# Antibody Fv design against a bacterial anticodon-binding domain-containing protein

The target is a bacterial anticodon-binding domain-containing protein.

Target sequence: MAVFPLLRNKPALVEKARGIYQQIKNMTSRLVMFDDNGNIGKRYRRQDEIGTPWCVTIDFQTLEDDTVTLRARDTGEQERVAIDNLIDRMGEGSKI

Starting Fv, numbered sequentially along each chain: VH: QVQLVQSGAEVKKPGASVKVSCKASGYTFTSYYMNWVRQAPGQGLEWIGVIDPGKDKTWLDQKFKDRVTITVDKSTSTAYMELSSLRSEDTAVYYCARFDPAYMYIDYWGQGTLVTVSS VL: EIVLTQSPATLSLSPGERATLSCRASESGNYYGIYLFNWFQQKPGQPPKLLIHATDELASGVPSRFSGSGSGTDFTLTISSLEPEDFAVYFCQQIYKRIHTFGGGTKVEIK

A model of the two together, with the target as the first chain:
Amino acid sequence: MAVFPLLRNKPALVEKARGIYQQIKNMTSRLVMFDDNGNIGKRYRRQDEIGTPWCVTIDFQTLEDDTVTLRARDTGEQERVAIDNLIDRMGEGSKI
Amino acid sequence: QVQLVQSGAEVKKPGASVKVSCKASGYTFTSYYMNWVRQAPGQGLEWIGVIDPGKDKTWLDQKFKDRVTITVDKSTSTAYMELSSLRSEDTAVYYCARFDPAYMYIDYWGQGTLVTVSS
Amino acid sequence: EIVLTQSPATLSLSPGERATLSCRASESGNYYGIYLFNWFQQKPGQPPKLLIHATDELASGVPSRFSGSGSGTDFTLTISSLEPEDFAVYFCQQIYKRIHTFGGGTKVEIK
């Protein structure tokens, strides 16, 4: 799993993403990475190339309601989920 | 394929009302806000208001507060803007425009609806 | 009430020249330490097209010759080297407390 701020030059988004990254690390035994390099499209491509199954993006709506965008590598589909529901949404039959 | 398809042009007399529709497709309607913006002939953009369809909450420019109603029908993914007590200065192209609260910007615009107010 | 003042109203330039468009807000807006200040391009008979968001972020598919900057009440759109397709009207927009405000526009026209 990789965790991104939507915009790397916006400290409020980066700080929020760091906090959520730590929360997610405490919720799962899966490898969780933090990535703020390049723009959001380059980050998705980079993670797809290395086989990361899930990407989590922290955006301006996250600042309002603590929901995040969850992107699945296998489908490329995105949905907005609450942080507490992330594990359930990731297709929880796989506990790597 | 996000699409915003607006209702057709309208010709109205002063004092009448107009209701413009905006049918959205290609995305989850309740996940984005809908703006209404108008542009009088040869003039700049004027914000009217915005609705959050998920929470059914609106914010309006103060100058329109008493004359504008913005609503949605979630079952048809359609937004509406009704402007009452029309005047000749209300002649404009009226746009619906999708607002993405994740990015805090407008990303898609409807084709526009010309409303002409003349006696 | 917030007013955005764009200057100049008209900018007459040739292809290859640098364009600098100014937008001044009557009131500073701040959203979690960020200025929600957007720039749009509009050509005749078309709806506006987003160029820049959050002051300095380039929108998807927009050429790198476009850039934005500013803070407080003073914001700038720069086109480093004008292409023929860049002769259009440009609008700034501020978002503050869910209220949107547009500037009056700057027309960039061929000299």

All structures here are computed, and each substitution's effect is inferred from a structure prediction model's assessment of the interface, not from measurement.

## Trial 1: light-chain I34->R

Light-chain I34->R is predicted to destabilize the complex severely. The CDR-L1 isoleucine rests against target K10 and F60, whereas the arginine variant has no reliable pose. A long cation plausibly fits poorly between a lysine and an aromatic ring. The starting design remains the incumbent, the best so far.

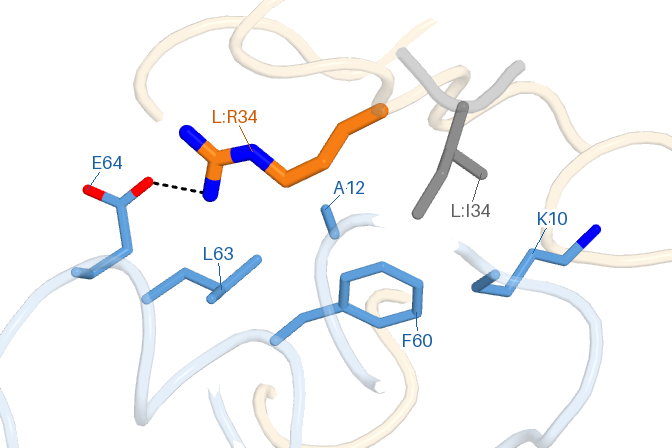
Light-chain I34->R near target K10 and F60, with the old side chain gray, the new one orange and target residues blue. In every panel, a dashed line is a polar contact in that particular model; some don't hold up in repeat predictions, and the text doesn't count them.

## Trial 2: heavy-chain A102->T + light-chain L36->D

This pair is predicted to be strongly deleterious and is dropped. Heavy-chain A102, in CDR-H3, touches target D59 and shares a backbone hydrogen bond with F60, which light-chain L36 also contacts. The variant cannot be placed confidently. Either branching at the alanine site or charge beside the target's ring could be responsible.

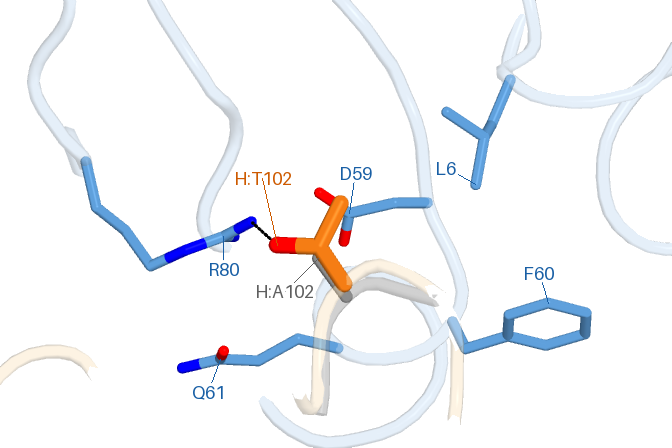
Heavy-chain A102->T with target D59, F60 and Q61.

## Trial 3: light-chain D56->P

The model predicts that light-chain D56->P destabilizes the complex. The CDR-L2 aspartate forms a salt bridge with target K10, which proline only grazes. Light-chain T55 gains a backbone hydrogen bond to that lysine, apparently too little to replace the charge pair. The aspartate stays.

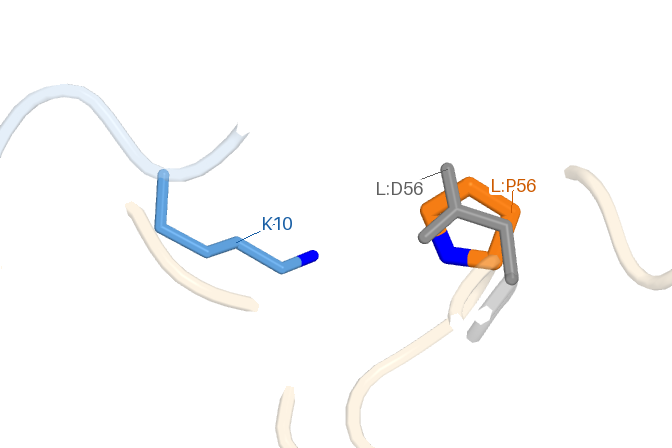
Light-chain D56->P beside target K10.

## Trial 4: heavy-chain P101->Y + Y103->F + light-chain A54->G

Together these are predicted to be highly deleterious, so the incumbent stands. Originally, heavy-chain P101 touches target Q61 and bonds with it backbone to backbone, heavy-chain Y103 meets target L6, and the light-chain A54 backbone bonds to target K10. Replacing proline and introducing glycine might loosen both loops, but no dependable pose emerges to test that.

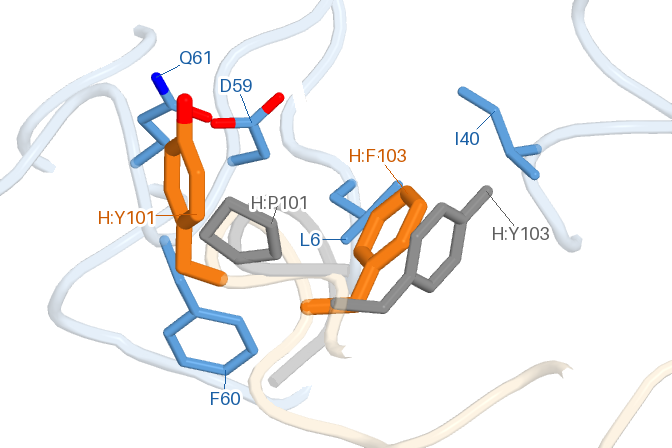
Heavy-chain P101->Y + Y103->F, overlaid on the earlier pose, with target L6, F60 and Q61.

## Trial 5: heavy-chain M104->R + light-chain E57->D

The predicted effect is neutral, and neither substitution is kept. Heavy-chain R104 preserves methionine's contact with target F60 and adds a salt bridge to E64. Light-chain D57 retains the L7 contact and K10 salt bridge but no longer packs against K10; it and light-chain D56 gain hydrogen bonds to target N9. Heavy-chain P101 loses its packing with target Q61. Gains and losses may cancel.

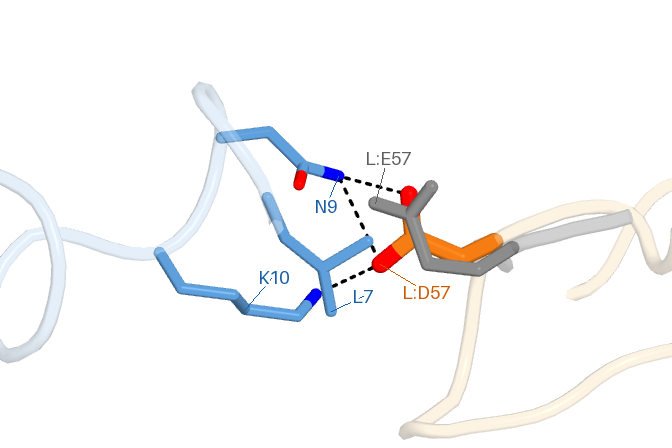
Light-chain E57->D with target L7, N9 and K10.

## Trial 6: light-chain E57->N + R98->K

These substitutions are predicted to stabilize the complex, and the variant becomes the incumbent. Light-chain N57 still touches target L7 and exchanges glutamate's salt bridge for hydrogen bonds to N9 and K10, while light-chain D56 also bonds to N9. In CDR-L3, K98 scarcely reaches target E64, arginine's former salt-bridge partner. Hydrogen bonding along the target loop may outweigh the lost charge pairs, though neither substitution is isolated.

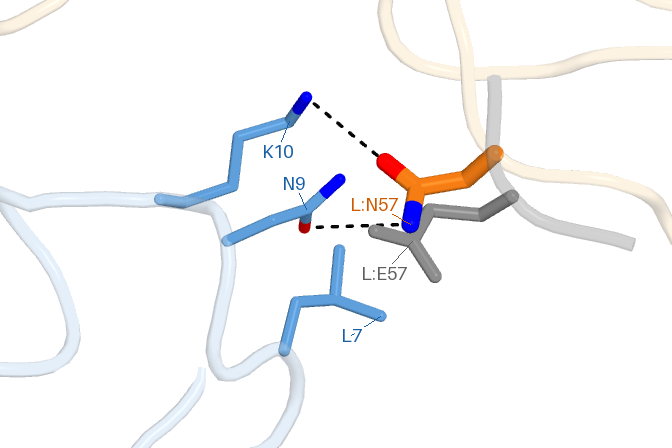
Light-chain E57->N with target L7, N9 and K10.

## Trial 7: light-chain A54->W

A large destabilization is predicted for light-chain A54->W, which is discarded. Tryptophan reaches target L7 and F60 but loses alanine's backbone hydrogen bond to K10. Light-chain H53 separates from target L7, light-chain L36 from F60, and light-chain Y32 gives up a hydrogen bond to the L63 backbone while picking up A12. The bulky ring seems to displace its neighbours.

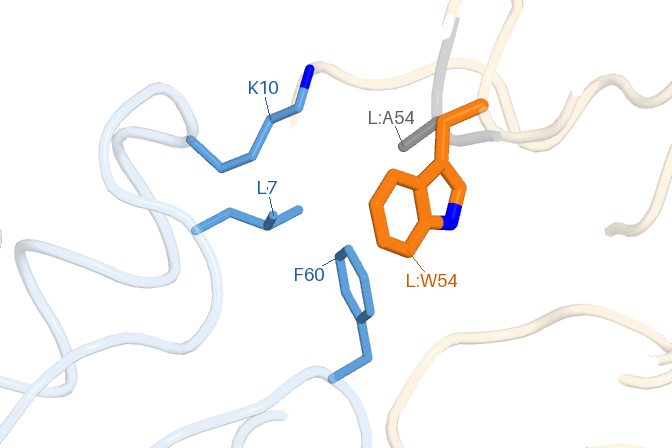
Light-chain A54->W among target L7, K10 and F60.

## Trial 8: light-chain Y32->W + D56->E + N57->Y

This combination is predicted to be deleterious and is not adopted. Light-chain W32 spreads across target F60, L63 and E64 without tyrosine's hydrogen bond, while light-chain Y31 loses its packing against F60 and E64. Light-chain E56 keeps the target K10 salt bridge but not the N9 bond; light-chain Y57 lies against L7 and K10 and bonds to the N9 backbone. The larger side chains may disturb existing contacts more than they add.

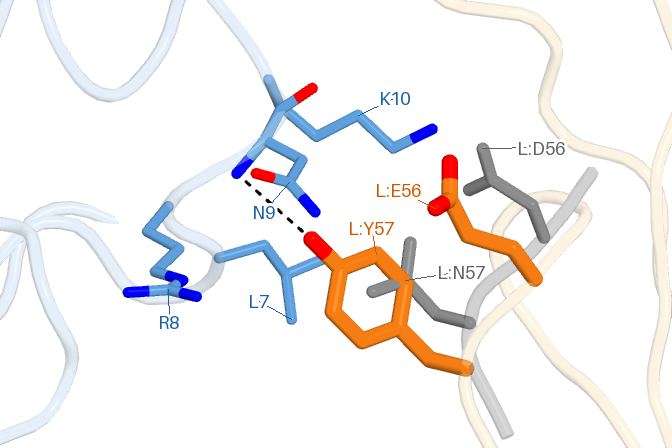
Light-chain N57->Y + D56->E along target L7, N9 and K10.

## Trial 9: heavy-chain A102->L + Y103->L

The two leucines are predicted to destabilize the complex greatly and are dropped. Heavy-chain L102 keeps alanine's contacts and adds target Q61, and heavy-chain L103 still meets target L6. Only the hydrogen bond from light-chain N57 to target K10 disappears, so the contacts hardly explain a setback this large.

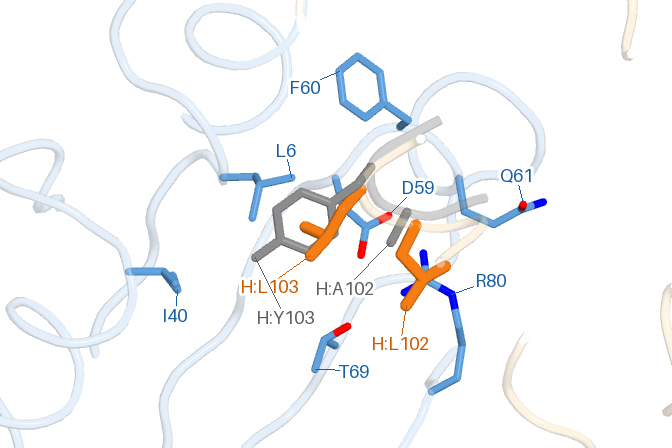
Heavy-chain A102->L + Y103->L with target L6, D59, F60 and Q61.

## Trial 10: heavy-chain A102->K + light-chain Y31->N + D56->Y

A strongly deleterious effect is predicted, leaving the incumbent unchanged. Heavy-chain K102 keeps alanine's contacts without forming a salt bridge to target D59. Light-chain N31 loses tyrosine's hold on target F60 and E64, and light-chain Y56 abandons the N9 bond and K10 salt bridge. Light-chain I34 gains target A12, but light-chain Y32 loses its bond to L63. Weakening both light-chain loops probably contributes.

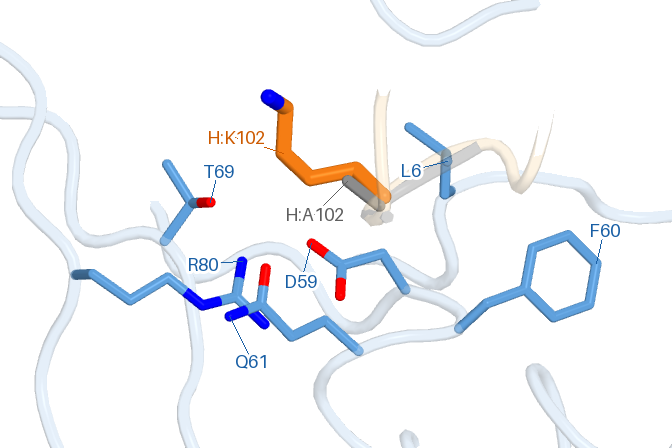
Heavy-chain A102->K near target D59, F60 and R80.

## Trial 11: heavy-chain Y103->H

Heavy-chain Y103->H is predicted to be beneficial and enters the incumbent. Histidine lies against target L6 just as tyrosine does. The smaller ring may fit more comfortably, but the unchanged contacts offer no explanation.

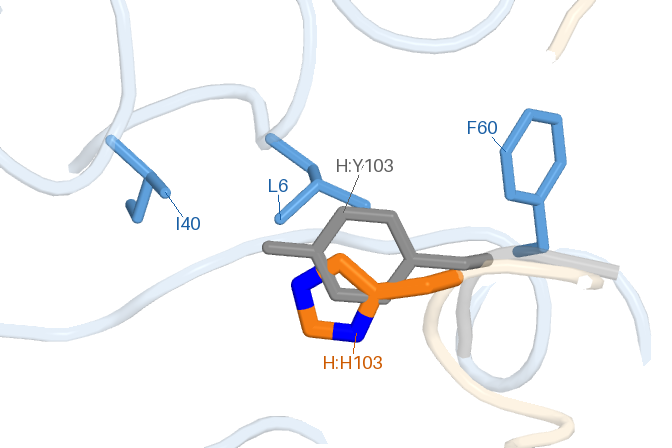
Heavy-chain Y103->H with target L6, I40 and F60.

## Trial 12: light-chain Y31->F

Light-chain Y31->F is predicted to be neutral, so tyrosine stays. Phenylalanine gives up the hydrogen bond to target E64, keeps its packing against F60 and E64, and adds L63. Light-chain I34 reaches target A12, and light-chain K98 forms a salt bridge with E64. The hydroxyl appears dispensable.

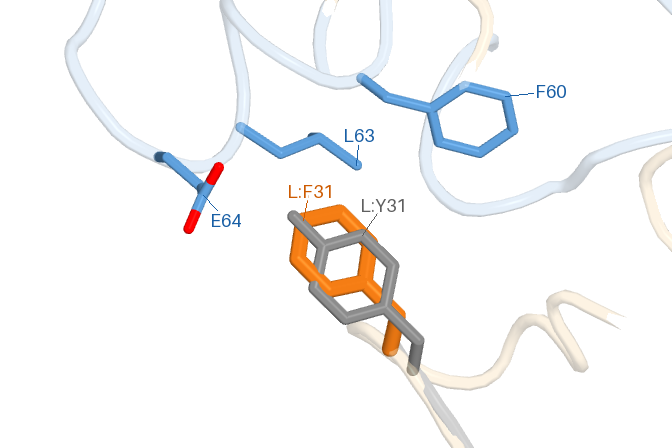
Light-chain Y31->F against target F60, L63 and E64.

## Trial 13: light-chain Y32->K + I34->D

The charged pair is predicted to destabilize the complex and is set aside. Light-chain K32 leaves target L63 for A12. Light-chain D34 still touches target K10 and bonds to the A12 backbone, but loses F60. Light-chain Y31 stops packing against target F60 and E64, and light-chain N57 loses its N9 bond, although heavy-chain P101 re-engages target Q61. Reduced nonpolar cover over the target's F60 helix is a likely cost.

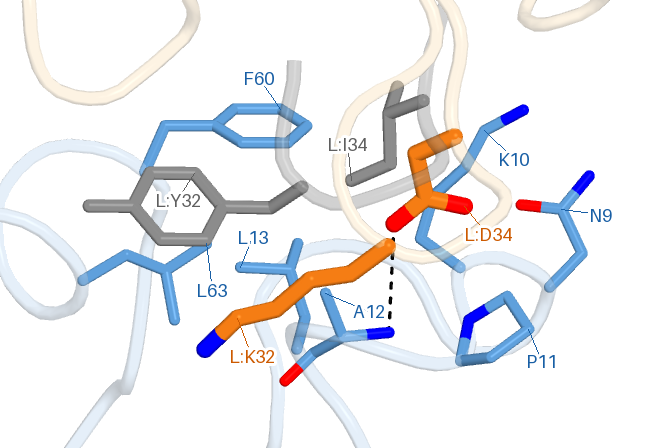
Light-chain I34->D + Y32->K with target K10, A12, F60 and L63.

## Trial 14: heavy-chain A102->N

The prediction for heavy-chain A102->N is deleterious, and alanine is retained. Asparagine preserves the target D59 contact and F60 backbone bond, and adds a hydrogen bond to R80. Contacts alone do not explain the decline. Every larger residue tried here belongs to a poorer design, suggesting limited room, though only this trial isolates the position.

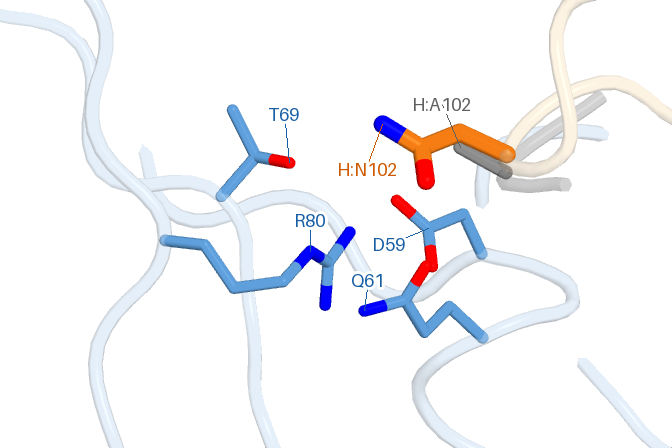
Heavy-chain A102->N with target D59, Q61 and R80.

## Trial 15: heavy-chain M104->I + light-chain A54->V

Predicted to be destabilizing, this pair is not carried forward. Heavy-chain I104 touches target F60 as methionine does. Light-chain V54 keeps its backbone bond to target K10 and adds packing with L7, K10 and F60, while light-chain N57 loses its K10 bond. Valine may crowd this site as tryptophan seems to, but the isoleucine could also contribute.

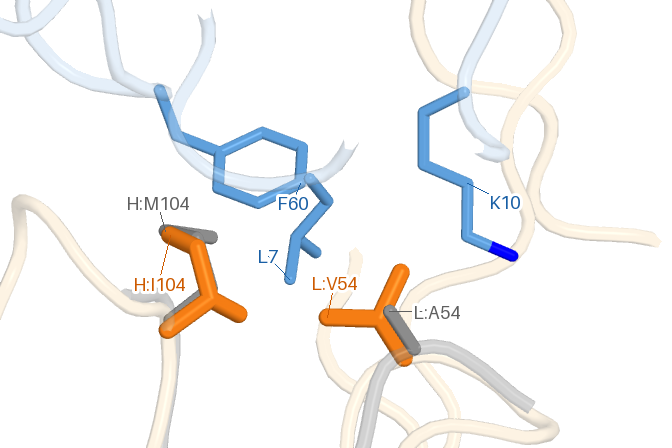
Light-chain A54->V + heavy-chain M104->I around target L7, K10 and F60.

## Trial 16: heavy-chain A102->G + light-chain N30->T + Y31->F

These substitutions are predicted to stabilize the complex, and all pass into the incumbent. Heavy-chain G102 sheds the target D59 contact but keeps the F60 backbone bond. Light-chain position 30 has no stable target contact before or after. Light-chain F31 again trades its hydrogen bond for contact with target L63, light-chain K98 pairs with E64, and light-chain N57 loses its K10 bond. Since phenylalanine alone is neutral, glycine may be relieving crowding, but the threonine or the combination could equally matter.

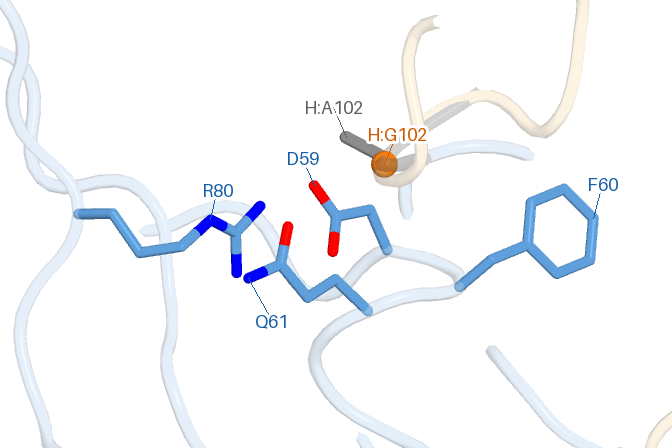
Heavy-chain A102->G beside target D59, F60 and Q61.

## Trial 17: heavy-chain H103->Y + light-chain I34->Y

The tyrosines are predicted to be severely deleterious, and the incumbent holds. Heavy-chain Y103 still meets target L6 but reverses an earlier gain. Light-chain Y34 keeps isoleucine's contacts with target K10, A12 and F60, adding P11 and a bond to the A12 backbone. Despite further new contacts nearby, light-chain F31 loses target L63 and light-chain L36 loses F60. The added bulk may upset packing around the target's ring.

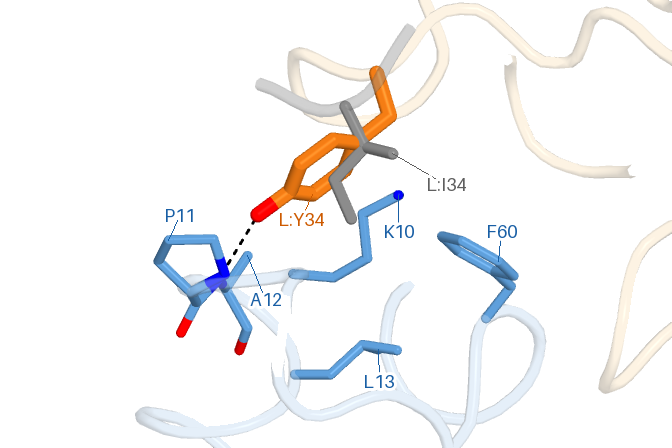
Light-chain I34->Y with target K10, P11, A12 and F60.

## Trial 18: light-chain L36->G

Light-chain L36->G is predicted to destabilize the complex, so leucine stays. Glycine has no side chain to maintain the contact with target F60, probably leaving a gap in the nonpolar surface around it.

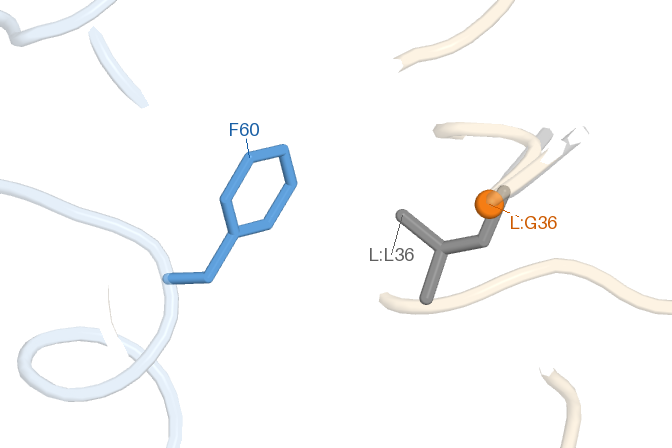
Light-chain L36->G next to target F60.

## Final design

The overall best comes from trial 16 and has a confidently modelled interface. It carries heavy-chain A102->G + Y103->H and light-chain N30->T + Y31->F + E57->N + R98->K, and is predicted to form a much more stable complex than the starting design.

Final sequence: VH: QVQLVQSGAEVKKPGASVKVSCKASGYTFTSYYMNWVRQAPGQGLEWIGVIDPGKDKTWLDQKFKDRVTITVDKSTSTAYMELSSLRSEDTAVYYCARFDPGHMYIDYWGQGTLVTVSS VL: EIVLTQSPATLSLSPGERATLSCRASESGTFYGIYLFNWFQQKPGQPPKLLIHATDNLASGVPSRFSGSGSGTDFTLTISSLEPEDFAVYFCQQIYKKIHTFGGGTKVEIK

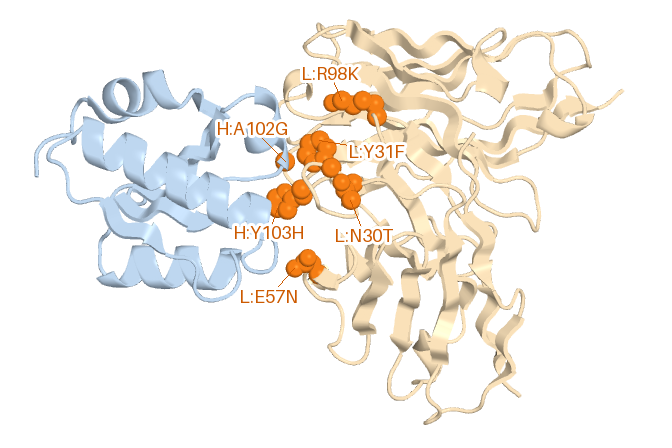
The final complex, with the target pale blue, the binder pale orange and side chains differing from the start as orange spheres.

## What the predictions favor against this target

Target F60 is the hub. The predictions favor surrounding it with nonpolar side chains: light-chain F31, I34 and L36, and heavy-chain M104, where arginine also appears in a neutral variant. Aromatic residues at light-chain 31 and 32 cover the adjoining target L63 and E64, with light-chain K98 pairing with E64.

The target's L7–K10 loop suits short residues: light-chain A54 for its backbone bond to K10, D56 for the salt bridge, and N57 for hydrogen bonding to N9. In CDR-H3, the predictions favor glycine or alanine at 102, bonded to the target F60 backbone, and histidine over tyrosine at 103, against target L6.

They disfavor bulk at heavy-chain 102 and light-chain 54, charge or a large ring at light-chain 34, and loss of light-chain L36 or D56. Extra contacts alone are a poor guide, since several variants gain them and are still predicted to be less stable.